User: The surface this antibody Fv covers is a mostly helical face of a DUF86 domain-containing protein from Metallosphaera.

The target: MEFREYYSILENASRLTMEDYMANENIRKQVRHAIGQMLRILFEVGRSLVDGDGDELMWNLMKKGYLQAPLVQEILDVITLYKSGSDEMIYVSLVRIMEDIEEAYLMLKGFASRKIS

The starting binder: VH: QVQLVQSGAEVKKPGASVKVSCKASGYPILFLIINWMRQAPGQGLEWMGWINALKSKITYADKFQGRVTFTLDTSISTAYMELSRLRSDDTAVYYCARLFHYSRVAFLTYWGQGTLVTVSS VL: DVVMTQSPLSLPVTLGQPASISCRSSQSLLDDDDDNLLHWYLQKPGQSPQLLIYLASIRYSGVPDRFSGSGSGTDFTLKISRVEAEDVGVYYCMQSLQEPLTFGQGTKLEIK

A model of the two together, with the target as the first chain:
């Protein structure tokens, strides 16, 4: 499933009310799965640029200048939210989650395409 | 861009309490480890403690233990610092700041604009 | 508590000339991964502090390359290769190895 398909799952869920989101277990599961897959895709591109995994990868991307520290902190927070956050916390953060992962993904993809030589 | 916007200046009498707010703009406060510092006029910076909403953890510096309380209102993305039993030497600019945190590494990144609290009779 | 000692406390500098600020800690700031948990902040007149250097030597996002940090363990230095008018303010080192987080006394940089 392409990154854009997972992004659309988050986007559609963000249009629900909190009440409707919390009442629908299938949507909540789809959202968690989509976040996990978007993070996996981000990390795959990141690993083409630096060593590491998960939080360490994001740290290394910042230290090497591929991502700016503010965005790195937001992605680290998304990883924490994905692992340990409640469904309520994920819902109120959906727009931020999808935009932060996409911004990082597009930036790293641009660097990865320039490193082909 | 994350911004931390603090409440306005306050004038208090000795023995009163003050509650300074710190609103996160453009980012949910739930994700922020908020630190509180103060700076007396013409003096250096002093750390008062921190609050981590996601981990439900609060640490107060020993100097302020028993007089300071950190709280959050997540519905309005606002952190609060309340200092009780004010003395004239509590006159300072109070800052909130976000902590960047990874493993054992931590440092302050975004700072609020500061809130002057003046304690005088 | 880890005591942070800065020198000088006042630093008048001619515009365009280099500046150097020392920070010494009462104990080593090296963590288990050999990272120095020492950071530098600038407080410009009338402003809140802003991060310049983290982990002793890494420039924060948007900080000009005329700023550099060095040192390890207990002794650290912040250097400005060519002082500009916007560099005026009070510089603080801060340690994050252990609570409480502690700052140096500050170094006031002025253009003479």
């Amino acid at each position: 499933m392409e990154f854009r398909e997972y992004y659309s799952i988050l986007e559609n869920a963000s249009r629900l009310t909190m009440e409707d989101y919390m009442a629908n277990e299938n949507i909540r599961k789809q959202v968690r799965h989509a976040i996990g897959q978007m993070l996996r895709i981000l990390f795959e591109v990141g690993r083409s640029l630096v060593d590491g995994d998960g939080d360490e990868l994001m740290w290394n991307l910042m230290k090497k200048g591929y991502l700016q520290a503010p965005l790195v902190q937001e992605i680290l927070d998304v990883i924490t939210l994905y692992k340990s956050g409640s469904d309520e916390m994920i819902y109120v953060s959906l727009v931020r989650i999808m935009e932060d992962i996409e911004e990082a993904y597009l930036m790293l993809k641009g660097f990865a395409s320039r490193k082909i030589s | 861009q994350v911004q931390l916007v603090q409440s306005g200046a306050e004038v208090k009498k000795p023995g009163a309490s003050v509650k300074v707010s710190c609103k996160a703009s453009g980012y949910p406060i739930l994700f922020l480890i908020i630190n509180w510092m103060r700076q007396a006029p013409g003096q250096g910076l002093e750390w008062m403690g921190w609050i981590n909403a996601l981990k439900s953890k609060i640490t107060y510096a020993d100097k302020f233990q028993g007089r300071v309380t950190f709280t959050l209102d997540t519905s309005i993305s606002t952190a609060y610092m309340e200092l009780s039993r004010l003395r004239s030497d509590d006159t300072a600019v109070y800052y909130c700041a976000r902590l960047f945190h990874y493993s054992r590494v931590a440092f302050l990144t975004y700072w609020g604009q500061g809130t002057l609290v003046t304690v005088s009779s | 508590d880890v005591v942070m000692t800065q020198s000088p406390l006042s630093l008048p500098v001619t515009l365009g000339q280099p500046a150097s600020i020392s920070c010494r800690s009462s104990q080593s700031l090296l963590d288990d991964d050999d990272d120095n948990l020492l950071h530098w902040y600038l407080q410009k007149p009338g402003q809140s502090p802003q991060l310049l250097i983290y982990l002793a030597s890494i420039r924060y996002s948007g900080v000009p390359d005329r700023f550099s940090g060095s040192g390890s363990g207990t002794d650290f230095t912040l250097k400005i290769s060519r002082v500009e008018a916007e560099d005026v303010g009070v510089y603080y080192c801060m340690q994050s190895l252990q609570e409480p987080l502690t700052f140096g006394q500050g170094t006031k940089l002025e253009i003479k």

What holds them together?

Model: The structures and binding effects here are plausible, but all are computed rather than measured. Numbering runs sequentially along each chain. Heavy Phe100 rests against target Trp59, Met62, Val72 and Gln73, and heavy Arg98 forms a salt bridge with target Asp77. CDR-H1 lies near target Leu81 and Arg96, while the light chain reaches target Lys63 and Gln68. Each step is compared with the incumbent, the best design so far.

User: Determine whether binding rises after heavy Leu99Phe in CDR-H3 together with light Ser61Ala in CDR-L2.

Model: No, predicted binding stays flat, and the starting design remains the incumbent. Either side chain at heavy 99 only grazes target Gln73. Lacking a hydroxyl, light Ala61 loses the hydrogen bond to target Gln68, but still lies against it and adds Pro70. Elsewhere some packing is exchanged, and hydrogen bonds to target Asp77 and Gln73 disappear.

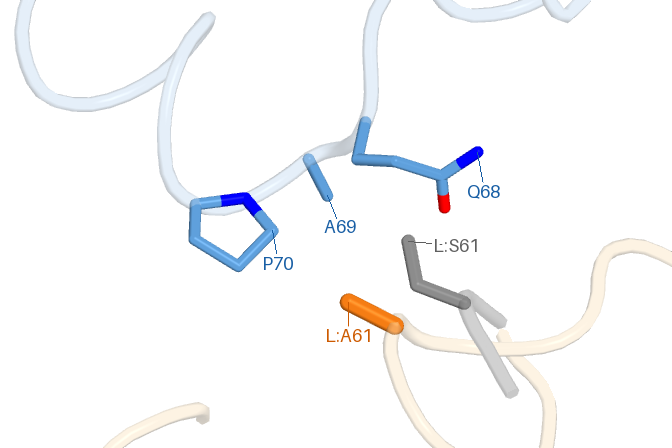
Light Ser61Ala beside target Gln68, Ala69 and Pro70, with the old side chain gray, the new one orange and target residues blue. Here and below, any dashes link polar atoms that lie close in one sampled model; some don't hold up in repeat predictions, and the text doesn't count them.

User: Could heavy Tyr102Phe, in CDR-H3, give the binder a tighter hold on the target?

Model: No, the modelled hold stays similar, so the incumbent stands. Both rings lie against target Asp55 and Trp59, suggesting that the hydroxyl adds little. The hydrogen bond from heavy Tyr27 to target Asp77 is lost without evident cost.

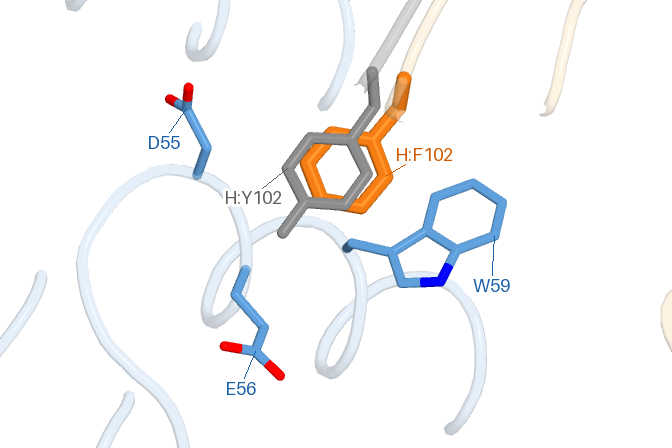
Heavy Tyr102Phe beside target Asp55, Glu56 and Trp59.

User: Would heavy Tyr102Leu tighten or loosen the grip?

Model: Loosen it, by prediction, and the replacement is dropped. Tyrosine leans on target Asp55 and Trp59, but the leucine variant cannot be placed reliably, so its contacts are unknown. A flat ring may suit this version of the loop better than leucine does.

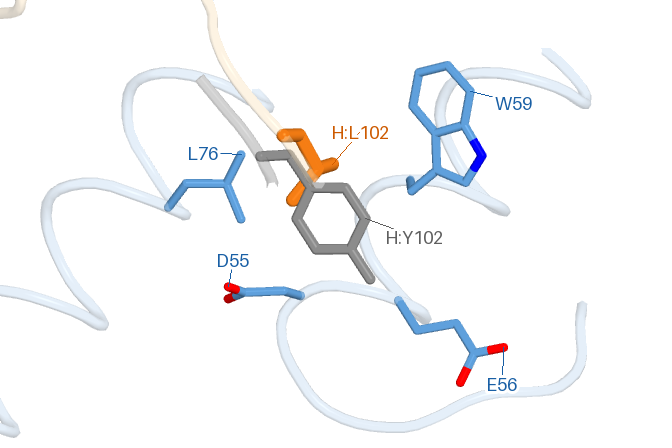
Heavy Tyr102Leu with target Asp55, Glu56, Trp59 and Leu76.

User: Determine whether binding rises after heavy Ala53Gly in CDR-H2.

Model: No, computed binding stays level, and alanine is kept. Neither residue touches the target consistently, so losing the methyl group probably matters little. Heavy Tyr27 again gives up its hydrogen bond to target Asp77.

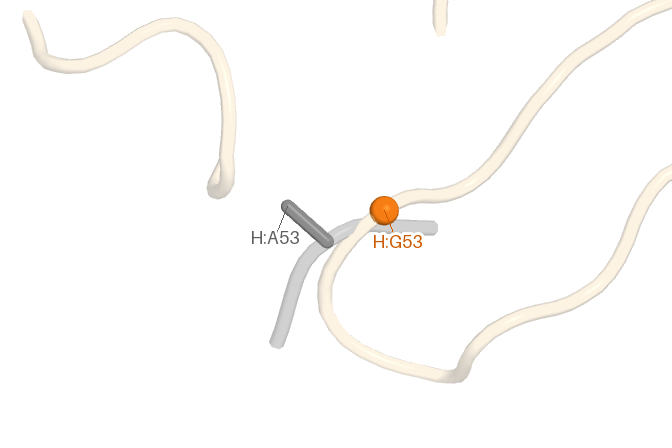
Heavy Ala53Gly, with no target residue near enough to draw.

User: Could heavy Arg104Tyr with heavy Val105Gly, both in CDR-H3, give a tighter hold?

Model: Yes, a far tighter predicted hold, and this design becomes the incumbent. Heavy Arg104 has no stable partner, whereas tyrosine settles against target Asp55, Glu56 and Trp59. Heavy Val105 presses on that tryptophan, while glycine only brushes it.

The binder also shifts. Heavy Pro28 meets target Met89, and heavy Phe31 meets target Thr80. Heavy Tyr27 leaves target Glu74 and Arg96, and moves its hydrogen bond to the backbone of target Asp77. Glycine may give the loop freedom to seat the new ring, but neither replacement can be credited alone.

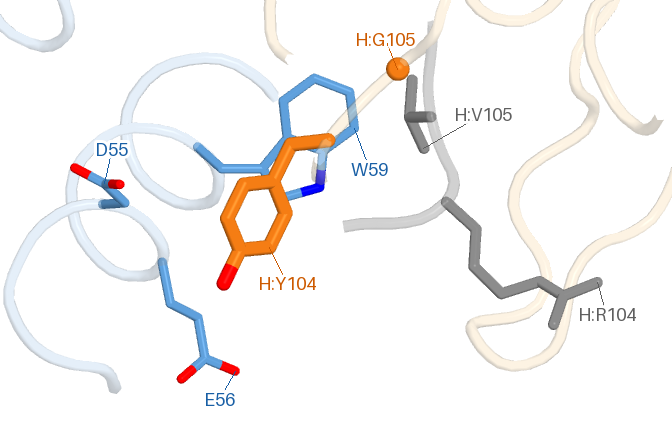
Heavy Arg104Tyr and Val105Gly near target Asp55, Glu56 and Trp59, with the old binder laid onto the new pose.

User: Would heavy Phe31Ile, in CDR-H1, tighten or loosen the grip?

Model: Tighten it, in the model, and isoleucine is carried forward. Phenylalanine spreads over target Thr80, Leu81, Ser84, Gly85 and Met89, while isoleucine sits on Asp77, Thr80 and Leu81. Heavy Tyr27 gains packing against target Glu74, Val78 and Ser93, although hydrogen bonds to target Asp77 and Gln73 are lost. The smaller hydrophobic side chain may let the nearby tyrosine fit more closely.

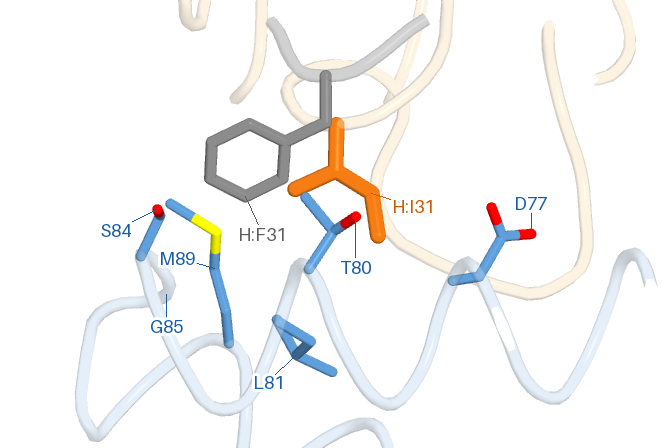
Heavy Phe31Ile among target Asp77, Thr80, Leu81, Ser84, Gly85 and Met89.

User: Determine whether binding rises after light Asp32Ser in CDR-L1.

Model: No, it is expected to stay flat, leaving the incumbent in place. Neither side chain has a lasting target contact, so this charge appears dispensable.

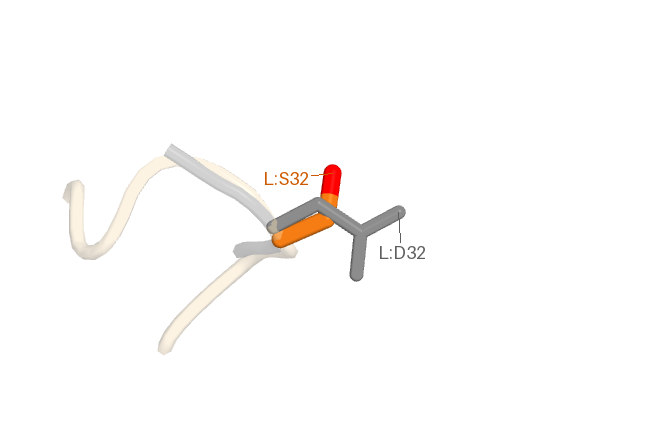
Light Asp32Ser, with no target residue within drawing distance.

User: Could heavy Tyr104Val give a tighter hold?

Model: No, the predicted hold is similar, and tyrosine stays. Valine keeps the packing against target Asp55 and Trp59 but loses Glu56. An aromatic ring therefore seems unnecessary here, at least beside heavy Gly105.

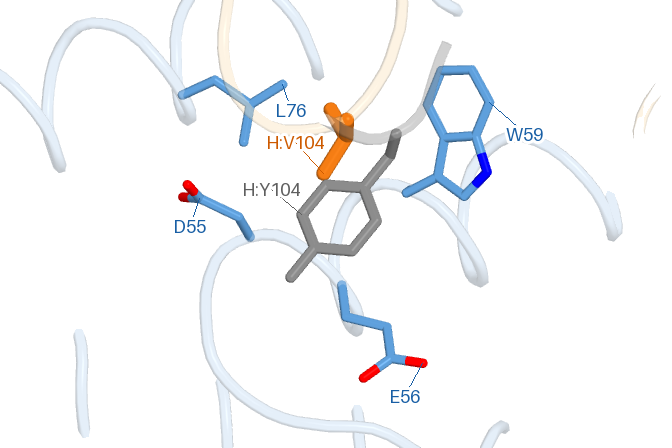
Heavy Tyr104Val near target Asp55, Glu56, Trp59 and Leu76.

User: Would heavy Tyr102Thr tighten or loosen the grip?

Model: Tighten it, as computed, making a new incumbent. By this stage heavy Tyr102 has no consistent target contact, whereas threonine tucks against target Trp59 and Leu76. Heavy Phe107 also reaches target Met62 and light Asp35 hydrogen-bonds to target Trp59, while heavy Phe100 leaves target Ala69.

A short, branched side chain may fit the shifted interface better than a ring. Leucine's poorer result belongs to the starting loop, so the two replacements differ in surroundings as well as chemistry.

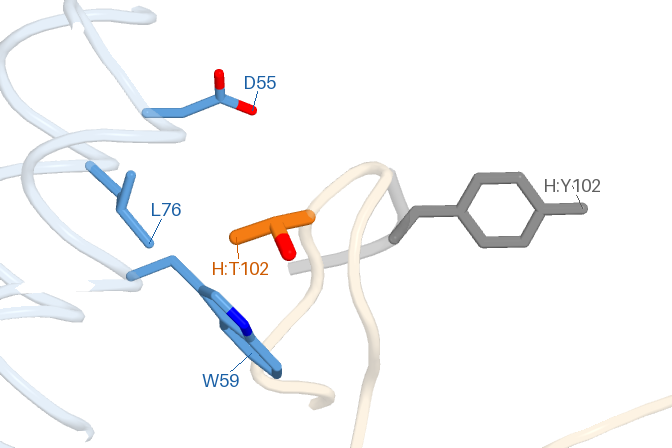
Heavy Tyr102Thr beside target Asp55, Trp59 and Leu76.

User: Determine whether binding rises after heavy Pro28Arg in CDR-H1 with heavy Leu99Tyr in CDR-H3.

Model: No, predicted binding falls sharply, and both are discarded. Proline lies on target Leu81 and Met89. Arginine instead forms salt bridges with target Glu99 and Asp100, but presses against the similarly charged target Arg96. Heavy 99 still only skims target Gln73.

The binder moves, and despite some new packing elsewhere, heavy Tyr27 comes away from target Glu74, Asp77 and Val78. Lost packing and charge repulsion may outweigh the salt bridges, though this step does not separate the two replacements.

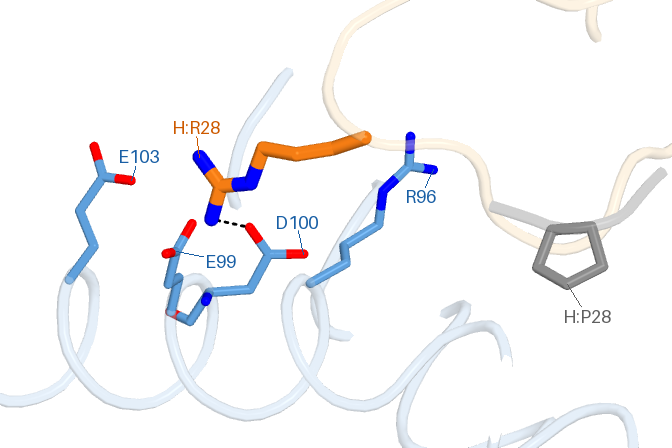
Heavy Pro28Arg near target Arg96, Glu99, Asp100 and Glu103, with the old binder laid onto the new pose.

User: Could heavy Ser56Asp, in CDR-H2, give a tighter hold?

Model: No, the computed hold is much the same, so serine remains. Neither residue engages the target steadily, and the added charge apparently finds no partner.

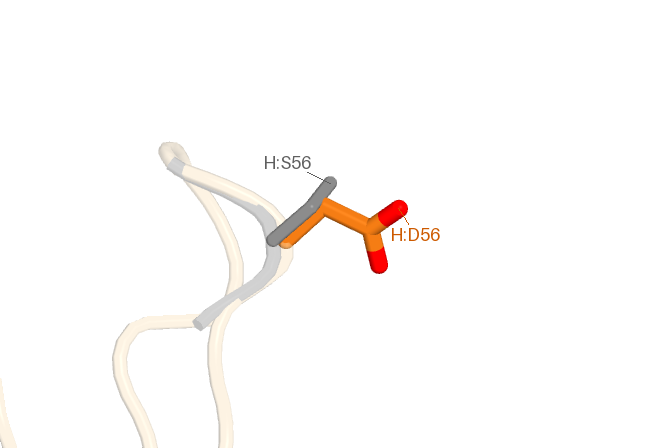
Heavy Ser56Asp, with no target residue close enough to show.

User: Would heavy Tyr27Asn, in CDR-H1, tighten or loosen the grip?

Model: Loosen it greatly, by prediction, and the incumbent keeps its tyrosine. That ring nestles among target Glu74, Asp77, Val78, Leu81, Ser93, Arg96 and Ile97, with hydrogen bonds to Asp100 and the backbone of Arg96 and Ile97. Asparagine offers only a hydrogen bond to target Glu74, and neighbouring contacts rearrange. It is probably too short and polar to fill the same space.

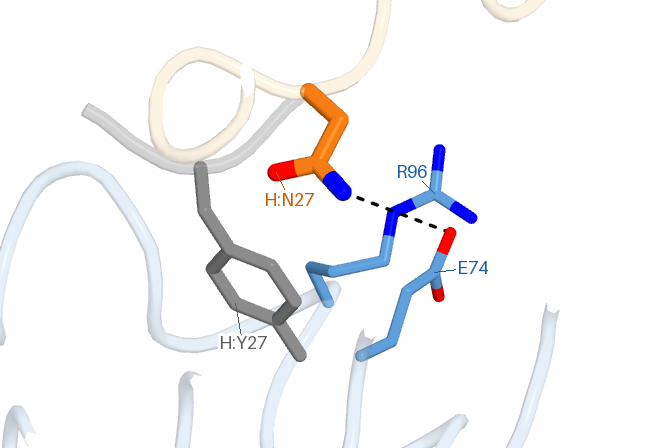
Heavy Tyr27Asn beside target Glu74 and Arg96.

User: Determine whether binding rises after light Ile58Glu in CDR-L2.

Model: No, modelled binding falls, and isoleucine stays. It rests against target Lys63, which glutamate hardly reaches despite their opposite charges. Light Leu55 also loses that lysine, and heavy Phe107 loses target Met62. This spot seems to favor nonpolar contact, perhaps with the lysine's hydrocarbon stem.

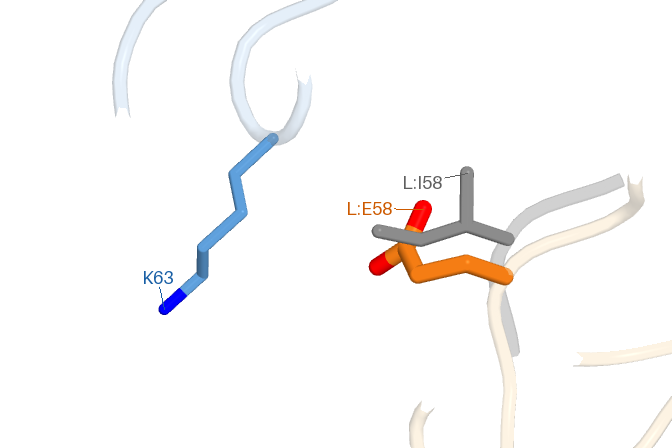
Light Ile58Glu next to target Lys63.

User: Could heavy Asn52Tyr, in CDR-H2, give a tighter hold?

Model: No, the expected hold stays similar, and the incumbent is unchanged. Asparagine makes no lasting contact, and tyrosine merely grazes target Thr80, probably burying too little surface to matter.

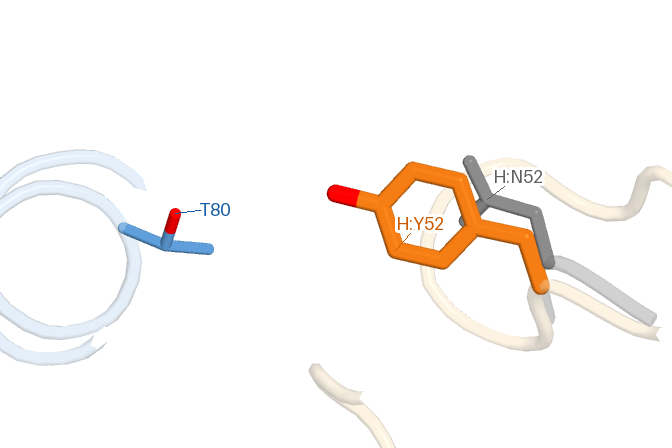
Heavy Asn52Tyr near target Thr80.

User: Would light Asp34Gly, in CDR-L1, tighten or loosen the grip?

Model: Neither, likely: the prediction is about the same, so aspartate stays. Neither residue holds a steady contact with the target.

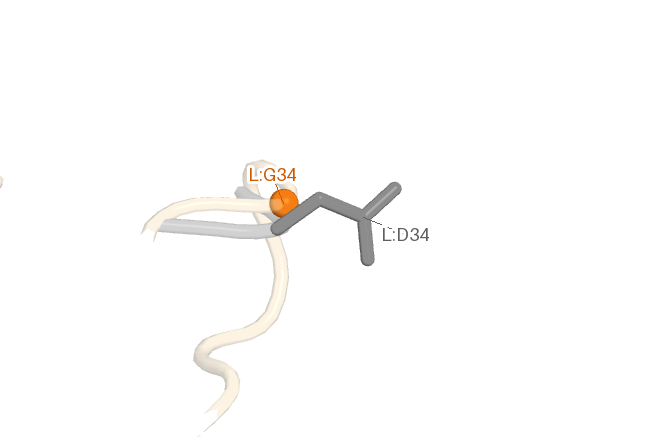
Light Asp34Gly, with no target residue near enough to appear.

User: Which design comes out best overall?

Model: The one carrying heavy Phe31Ile, Tyr102Thr, Arg104Tyr and Val105Gly, with the light chain unchanged. It is predicted to bind far better than the start, and its interface is modelled with confidence.

Its sequence: VH: QVQLVQSGAEVKKPGASVKVSCKASGYPILILIINWMRQAPGQGLEWMGWINALKSKITYADKFQGRVTFTLDTSISTAYMELSRLRSDDTAVYYCARLFHTSYGAFLTYWGQGTLVTVSS VL: DVVMTQSPLSLPVTLGQPASISCRSSQSLLDDDDDNLLHWYLQKPGQSPQLLIYLASIRYSGVPDRFSGSGSGTDFTLKISRVEAEDVGVYYCMQSLQEPLTFGQGTKLEIK

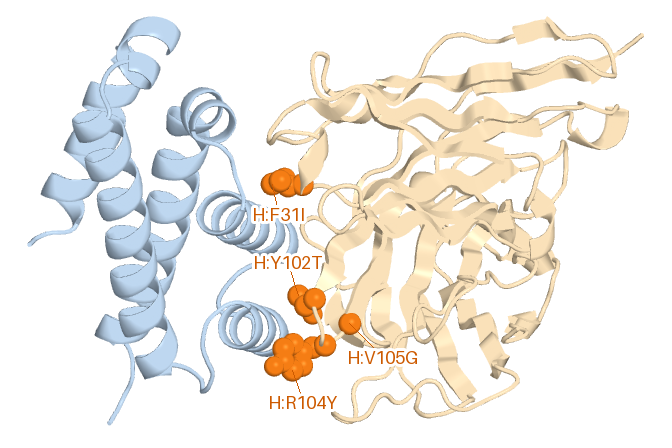
The whole final complex, with the target pale blue, the binder pale orange and side chains that differ from the start as orange spheres.

User: What does this target want from a binder?

Model: The predictions favor close packing on two patches. Around target Val78, Leu81 and Ile97, they favor tyrosine at heavy 27, supplying both a ring and hydrogen bonds, supported by heavy Pro28 and a compact hydrophobic residue at heavy 31. Around target Trp59, Met62 and Leu76, the favored design has threonine at heavy 102, and tyrosine or valine at heavy 104 beside heavy Gly105. Nearby, nonpolar light Ile58 suits target Lys63.

Heavy Phe100 and Phe107 add aromatic packing, and salt bridges join heavy Arg98 to target Asp77 and light Asp35 to target Lys63, though no step tests these residues.

The predictions argue against a small polar residue at heavy 27, glutamate at light 58, heavy Arg28 combined with Tyr99, and leucine at heavy 102 in the starting loop. An opposite charge nearby does not ensure a gain, and replacements that stay clear of the target make little predicted difference.